Q: A glutamate sits on one of the target's helices, a charge among largely hydrophobic neighbors. What protein is this, and what binds it?

A: The target is coenzyme PQQ synthesis protein D (PqqD) from Thermoactinomycetaceae, and the candidate binder is a nanobody. All structures and outcomes here come from a model and remain untested predictions.

Q: The target sequence is: MKLALPDHVQISEVDGKYVLLDCRGNFFYTVSQSGAEFIEQVRQHGDMRRAIEKISMDHLVLFERVQDEMTSFADHLIQKGLLIKT

The starting nanobody, numbered sequentially rather than by an antibody scheme, is: QVQLQESGGGLVQPGGSLRLSCSASGSISSFKYMGWYRQALGKQRELVANIASDGDAKYIDSVKGRFTISRDNAKNMVYLQMNSLKPEDTAVYFCNAIAGLFFLLNDEGEYWGQGTQVTVSS

Computed backbone of the complex, before any changes:
């Protein structure tokens, strides 16, 4: 599965916190560190498996657990219009 | 809201053992992951061990076979048994709890303790 960020979505770091901006209505969200890492992987390559592998290694969590949580998170972002399935 | 408090740190000789405890002020059953991080002087904080809610534990290579993380949901406790301690294990050790890896908005999904000093020196 390949993912991409919509043109109206930006991510930035402000004062050590990760912020996702939806420019359609100037809404912003704070994001967990792993969530920000996932979004950065989407921006760089959009490959979900590579993102799971990196987060699994970095956070010492079993690949299948990361896969389950990241898939749910990605579905949530898609539902909100913050992520695109390509 | 949960508060985490570490105990069990101290000064120990190389080859010695210490057991760190992390006491939570509330139920830890909702946290998918709890872990121990350490921060040596002048270095960035690093994850050392992580334990999932079902007891599945993972460790960085430098501590495998020497450290054991365990979790008692009924007592709201997490432990780190540290054996065969080396000078390079000297650091402040922090307990961490997260509800899950991924969350959005200002959810209170991550908590940290204040840290406990471990010093391994002859």
């Amino acid at each position: 599965m390949k993912l991409a960020l919509p043109d109206h979505v930006q991510i930035s770091e402000v004062d050590g916190k990760y912020v996702l901006l939806d420019c359609r209505g100037n809404f912003f969200y704070t994001v967990s560190q792993s969530g920000a890492e996932f979004i950065e992987q989407v921006r760089q390559h959009g490959d979900m498996r590579r993102a799971i592998e990196k987060i699994s290694m970095d956070h010492l969590v079993l690949f299948e657990r990361v896969q389950d949580e990241m898939t749910s998170f990605a579905d949530h972002l898609i539902q909100k219009g913050l992520l695109i399935k390509t | 809201q949960v508060q985490l408090q570490e105990s069990g740190g101290g000064l120990v000789q190389p080859g010695g053992s210490l057991r760190l405890s992390c006491s939570a002020s509330g139920s830890i059953s909702s946290f998918k992951y709890m872990g121990w991080y350490r921060q040596a002087l002048g270095k960035q904080r690093e994850l050392v061990a992580n334990i999932a809610s079902d007891g599945d534990a993972k460790y960085i290579d430098s501590v495998k076979g020497r450290f054991t993380i365990s979790r008692d949901n009924a007592k709201n406790m997490v432990y780190l048994q540290m054996n065969s301690l080396k000078p390079e294990d000297t650091a402040v050790y922090f307990c961490n709890a997260i509800a899950g890896l991924f969350f959005l908005l200002n959810d209170e999904g991550e908590y940290w303790g204040q840290g406990t000093q471990v010093t391994v020196s002859s």

What does the replacement Y33N do in the binder's CDR1?

A: Tyr33 lies against target Val61, Arg65 and that glutamate, Glu69, to which it hydrogen-bonds. The replacement is predicted to be very harmful. No reliable binding arrangement emerges, perhaps because asparagine is too short to reach Glu69 and cover Val61.

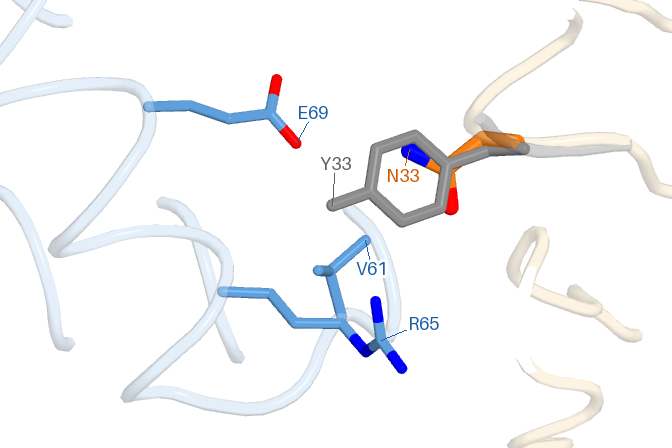
Y33N laid onto the earlier pose near target Val61, Arg65 and Glu69, with the old side chain gray, the new orange and target residues blue. Dashes in these pictures mark polar contacts in a single prediction; the description keeps to bonds found in a majority of the models.

Q: What about L101F, in CDR3?

A: Leu101 nestles among target Ser34, His59, Val61, Val66 and Glu69, and its backbone hydrogen-bonds to Ser32 and Glu69. The mutant scores far below the reference, meaning the best design so far. Its placement is uncertain; a rigid ring may not fit this space.

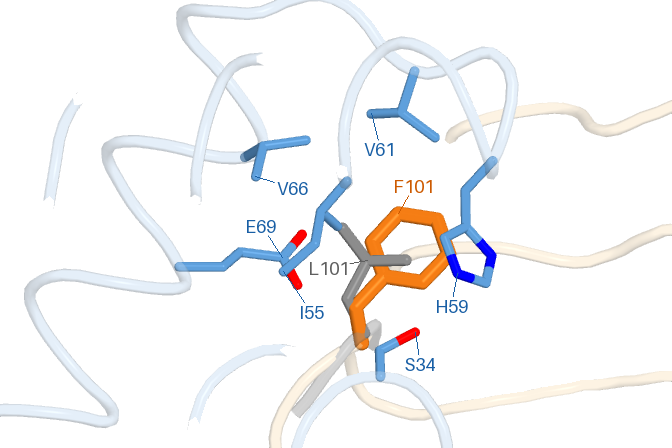
L101F with target His59, Val61, Val66 and Glu69.

Q: And L104H, further along that loop?

A: Leu104 touches target Tyr29, Val31, Phe73, Leu77 and Lys80. Histidine is predicted to be very harmful. The model cannot settle on a complex, plausibly because a polar ring suits this greasy patch poorly.

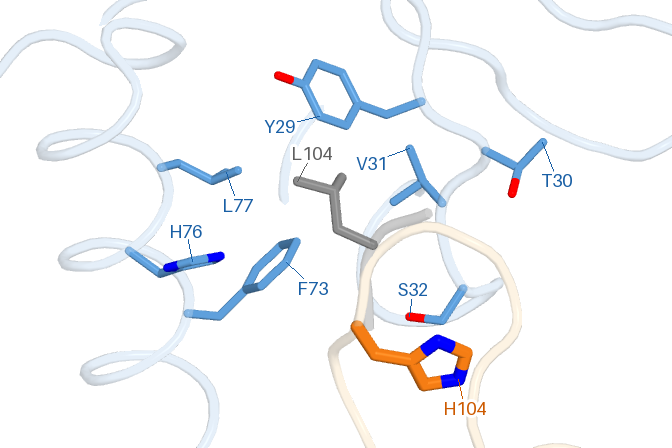
L104H with target Tyr29, Val31, Phe73 and Leu77.

Q: How does F103Y fare?

A: Binder Phe103 rests on target Ser32 and hydrogen-bonds to it through the backbone. The replacement is predicted to be harmless but brings no gain, so the reference stays. Tyrosine keeps the same contacts, and its hydroxyl apparently adds nothing.

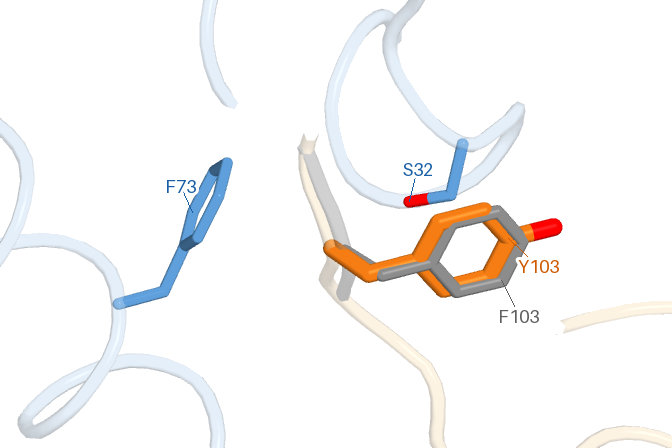
F103Y with target Ser32 and Phe73.

Q: What if K32F is paired with L104G?

A: Lys32, in CDR1, only grazes target Glu69, while Leu104 covers the patch around target Val31 and Phe73. Together they score far below the reference, with no dependable docking. Glycine would leave that patch bare, though the new phenylalanine could share the blame.

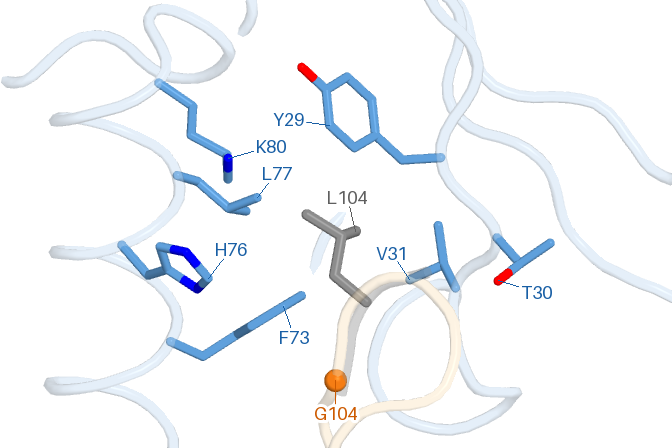
L104G with target Tyr29, Val31, Phe73 and Leu77.

Q: What comes of I98L?

A: Ile98, early in CDR3, has no lasting contact with the target. The replacement is predicted to be helpful, and this mutant becomes the reference. Leucine makes no steady contact either, so the interface does not explain the gain; an effect on loop shape is possible.

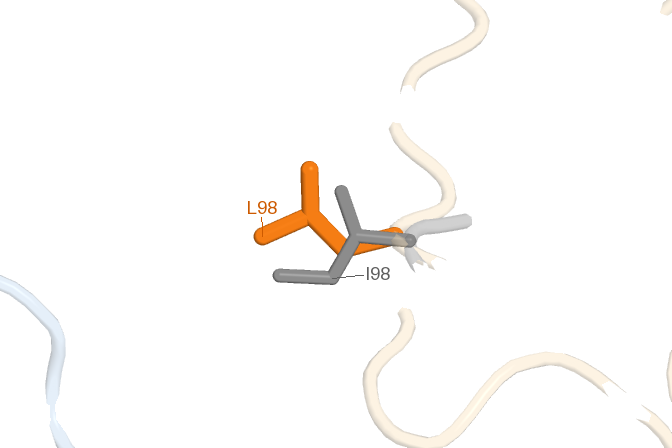
I98L, with no target residue close enough to draw.

Q: How about L101T with F102V?

A: Leu101 sits by target Val61 and Val66, and Phe102 fills a pocket lined by target Ser34, Gly35, Ile55, Val66, Glu69, Met70 and Phe73. The pair is predicted to be very harmful. No trustworthy complex forms, probably because these shorter side chains leave hydrophobic space empty, though their effects cannot be separated.

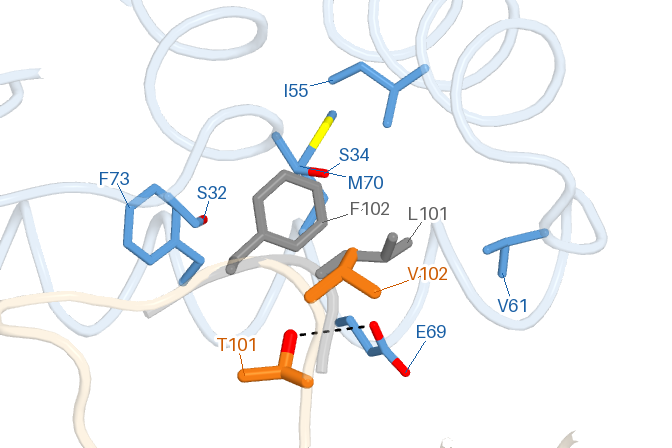
L101T and F102V with target Ile55, Val61, Met70 and Phe73.

Q: And Y33F together with F103Y?

A: Tyr33 touches target Val61 and hydrogen-bonds to Glu69; Phe103 lies along target Ser32. This mutant scores far below the reference and has no well-defined binding position. Since F103Y alone is harmless in the starting design, suspicion falls on losing the Tyr33 hydroxyl that bonds to Glu69.

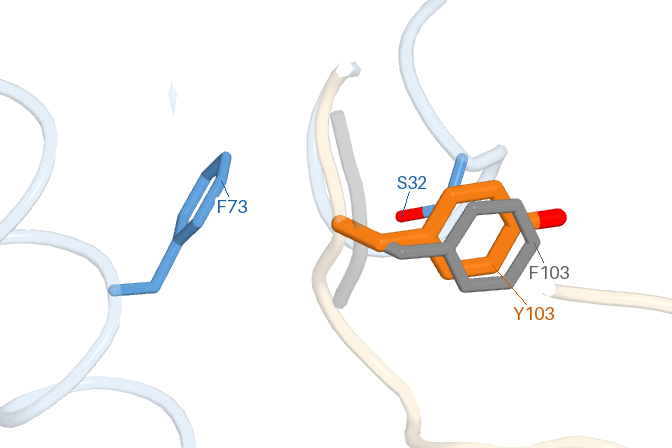
F103Y with target Ser32 and Phe73.

Q: What happens with D56E and F103T?

A: Asp56, in CDR2, just brushes target Leu62, and Phe103 leans on target Ser32. The mutant scores above the reference, and both replacements carry forward. Glu56 now lies against Leu62, presumably through its extra length. Thr103 gives up the ring's contact but keeps the backbone bonds to Ser32, while binder Leu105 leaves target Tyr29. Threonine's liking for extended backbones may help, but either replacement could supply the gain.

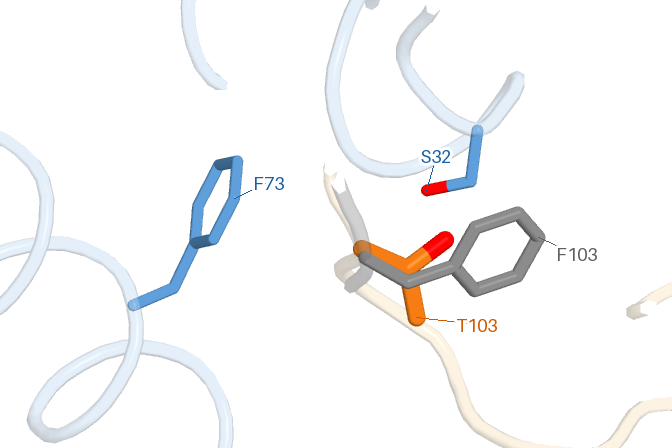
F103T with target Ser32 and Phe73.

Q: What about Y33I with Y59K?

A: Tyr33 meets target Val61 and Glu69, whereas CDR2's Tyr59 hardly reaches target Leu60. The combination is predicted to be very harmful. Ile33 keeps Val61 but loses Glu69, Lys59 stays marginal, and binder Asn50 shifts its hydrogen bond from the backbone of target Leu60 to that of His59. The missing bond to Glu69 is a likely, though not isolated, cause.

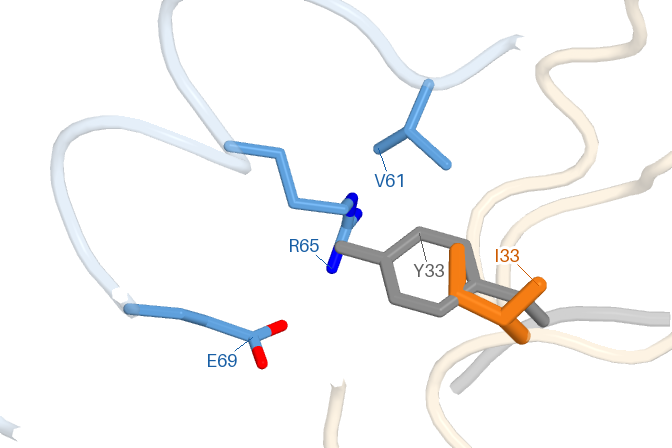
Y33I with target Val61, Arg65 and Glu69.

Q: And F102W with L104I?

A: Phe102 occupies its pocket, which in this reference includes target Phe38, and Leu104 spans the patch from target Tyr29 to Lys80. The mutant falls far below the reference. Trp102 bonds to the backbone of target Glu69 and touches Phe73 but loses Phe38, Ile55 and Met70, suggesting it is too bulky to enter. Ile104 retains only target Tyr29 and Leu77.

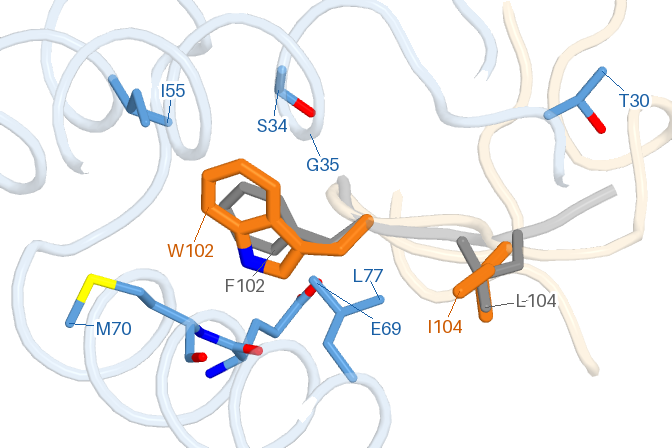
F102W and L104I with target Ile55, Glu69, Met70 and Leu77.

Q: What if L104I comes with A57T?

A: Ala57, in CDR2, makes no steady target contact, and Leu104 covers its usual patch. This pair is predicted to be harmful. Thr57 stays clear of the target, Ile104 keeps the patch except target Lys80, and binder Leu101 loses target Ser34. These small shifts do not clearly explain the drop.

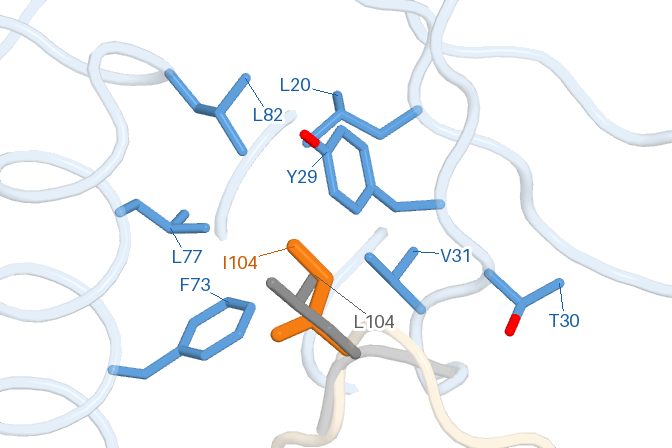
L104I with target Tyr29, Val31, Phe73 and Leu77.

Q: How do Y33M and F102I fare?

A: Tyr33 bonds to target Glu69, and Phe102 reaches in toward target Phe38 and Ile55. The mutant scores far below the reference, and the model finds no convincing fit. Methionine lacks the hydroxyl and isoleucine the ring's reach, so either could be responsible.

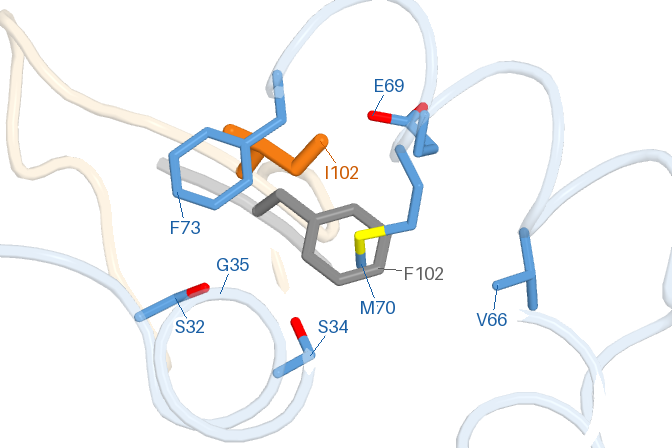
F102I with target Val66, Glu69, Met70 and Phe73.

Q: What does K32Q do?

A: Binder Lys32 makes only glancing contact with target Glu69. The replacement is predicted to be harmless, scoring about level, and is not kept. Gln32 gains a hydrogen bond to target Arg65, but such a bond at the rim may be worth little in competition with water.

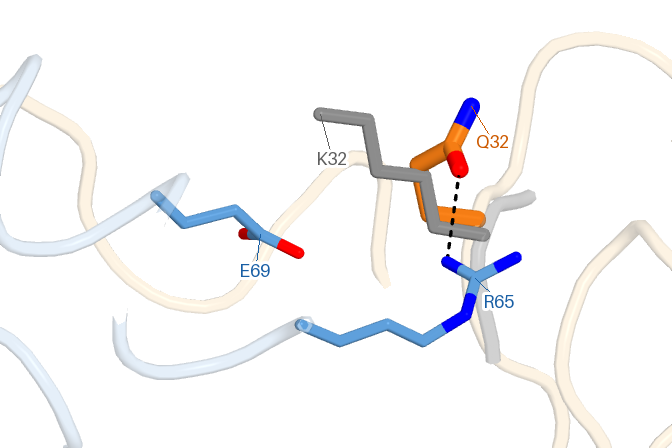
K32Q with target Arg65 and Glu69.

Q: And A52S with F102Y?

A: Ala52, in CDR2, touches target Arg65, and Phe102 sits in its pocket. The pair is predicted to be very harmful. Ser52 keeps its contact, but Tyr102 abandons target Phe38, Ile55 and Val66 and hydrogen-bonds to Ser72 and His76. Binder Thr103 also loses its backbone pairing with target Ser32. The pocket seems to reject a hydroxyl, unsettling the loop, although A52S is not tested alone.

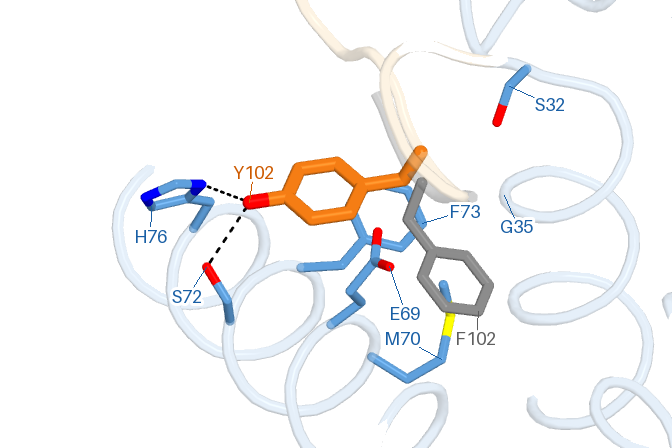
F102Y with target Met70, Ser72, Phe73 and His76.

Q: What about F102Y with L104G?

A: Phe102 and Leu104 hold neighboring hydrophobic sites that share target Phe73. The mutant scores below the reference. Tyr102 again leaves the pocket and bonds to target His76, Gly104 has no steady contact, and the loop's backbone pairing with target Ser32 and Thr30 breaks. Binder Leu105 picks up target Tyr29 and His76, which may explain why the loss is milder than in the other mutants carrying either replacement.

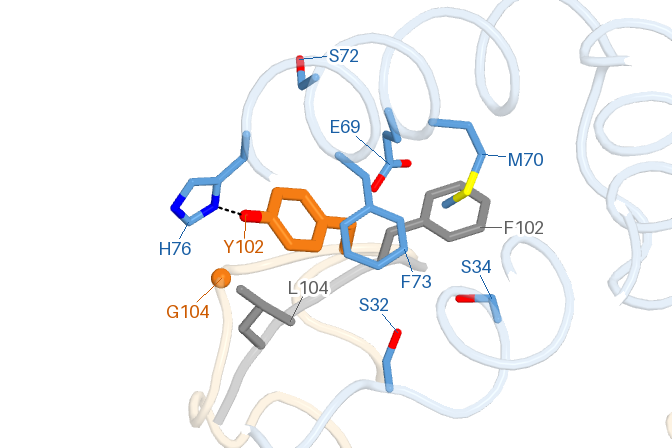
F102Y and L104G with target Ser32, Phe73 and His76.

Q: How about Y33W and D107H?

A: Tyr33 contacts target Val61 and Glu69, while CDR3's Asp107 skims target Thr30. Together they are predicted to be very harmful. Trp33 still bonds to Glu69 and touches Val61 and Arg65, and His107 meets target Lys17 and Thr30. However, binder Asn50 switches backbone partners again and Ala52 loses target Arg65. The larger ring may displace CDR2, or histidine may be at fault; a bond to Glu69 is apparently not enough.

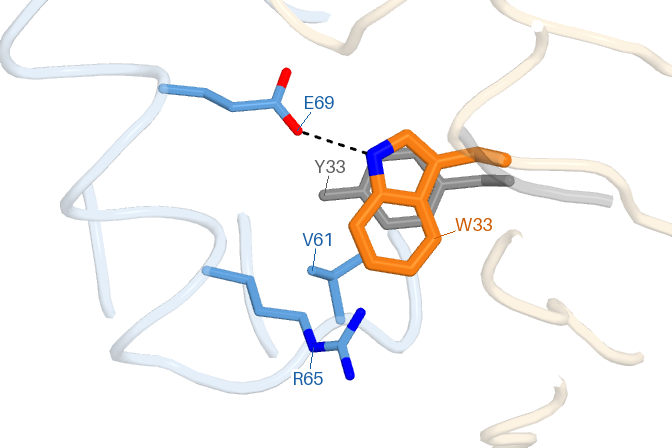
Y33W with target Val61, Arg65 and Glu69.

Q: And L104I with L105G?

A: Leu104 covers its patch, and Leu105 holds target Thr30 only through the backbone. This mutant scores above the reference and replaces it. Ile104 keeps target Tyr29, Val31, Phe73 and Leu77, and Gly105 adds further backbone hydrogen bonding to Thr30, although binder Ala52 and Leu101 lose target Arg65 and Ser34, respectively. Since L104I scores lower in its other pairings, glycine's flexibility may be what helps, but neither is tested alone.

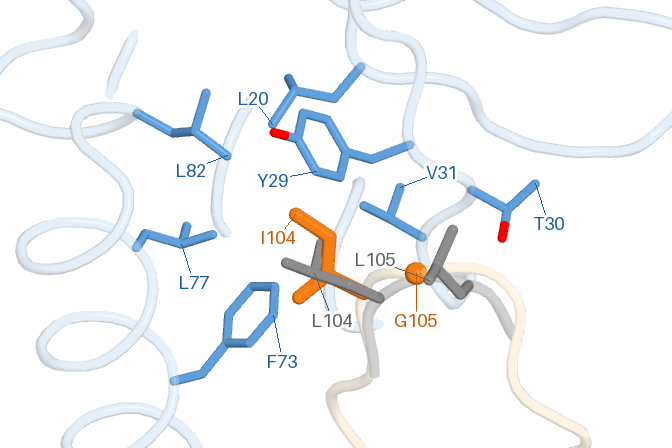
L104I and L105G with target Tyr29, Thr30, Val31 and Phe73.

Q: Which design comes out best overall?

A: That mutant, carrying D56E, I98L, F103T, L104I and L105G. It scores far above the start, with a confidently modelled interface.

Its sequence is: QVQLQESGGGLVQPGGSLRLSCSASGSISSFKYMGWYRQALGKQRELVANIASDGEAKYIDSVKGRFTISRDNAKNMVYLQMNSLKPEDTAVYFCNALAGLFTIGNDEGEYWGQGTQVTVSS

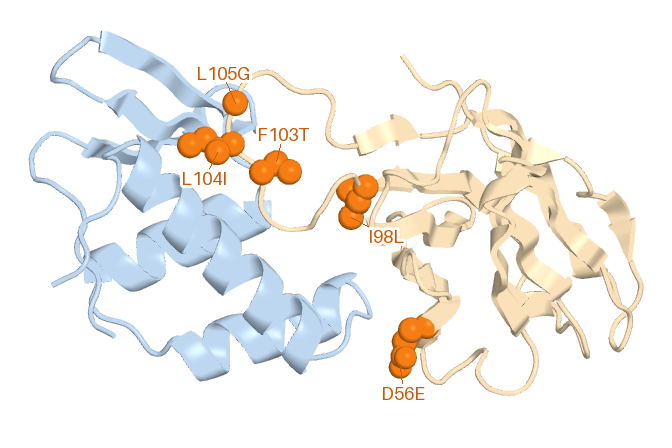
The final complex, target pale blue and binder pale orange, with side chains that differ from the start as orange spheres.

Q: So what does this target want from a binder?

A: The predictions favor a CDR3 that presents fitted hydrophobic side chains: leucine at 101 against target Val61 and Val66, phenylalanine at 102 in the pocket by Phe38, Ile55 and Met70, and leucine or isoleucine at 104 over Val31, Phe73 and Leu77. Binder positions 103 and 105 mainly offer backbone bonds to target Ser32 and Thr30, so threonine and glycine can serve there.

Outside that loop, they favor tyrosine at binder position 33, covering target Val61 and bonding to Glu69. The best design also keeps binder Asp54 in a salt bridge with target Arg65, and Asn50, Glu56 and Lys58 along the target loop from Leu60 to Leu62, though their individual worth is untested.

They disfavor replacing Tyr33, resizing Leu101 or Phe102, adding a hydroxyl at 102, and putting histidine or glycine at 104, with the caution that much of this evidence comes from paired replacements.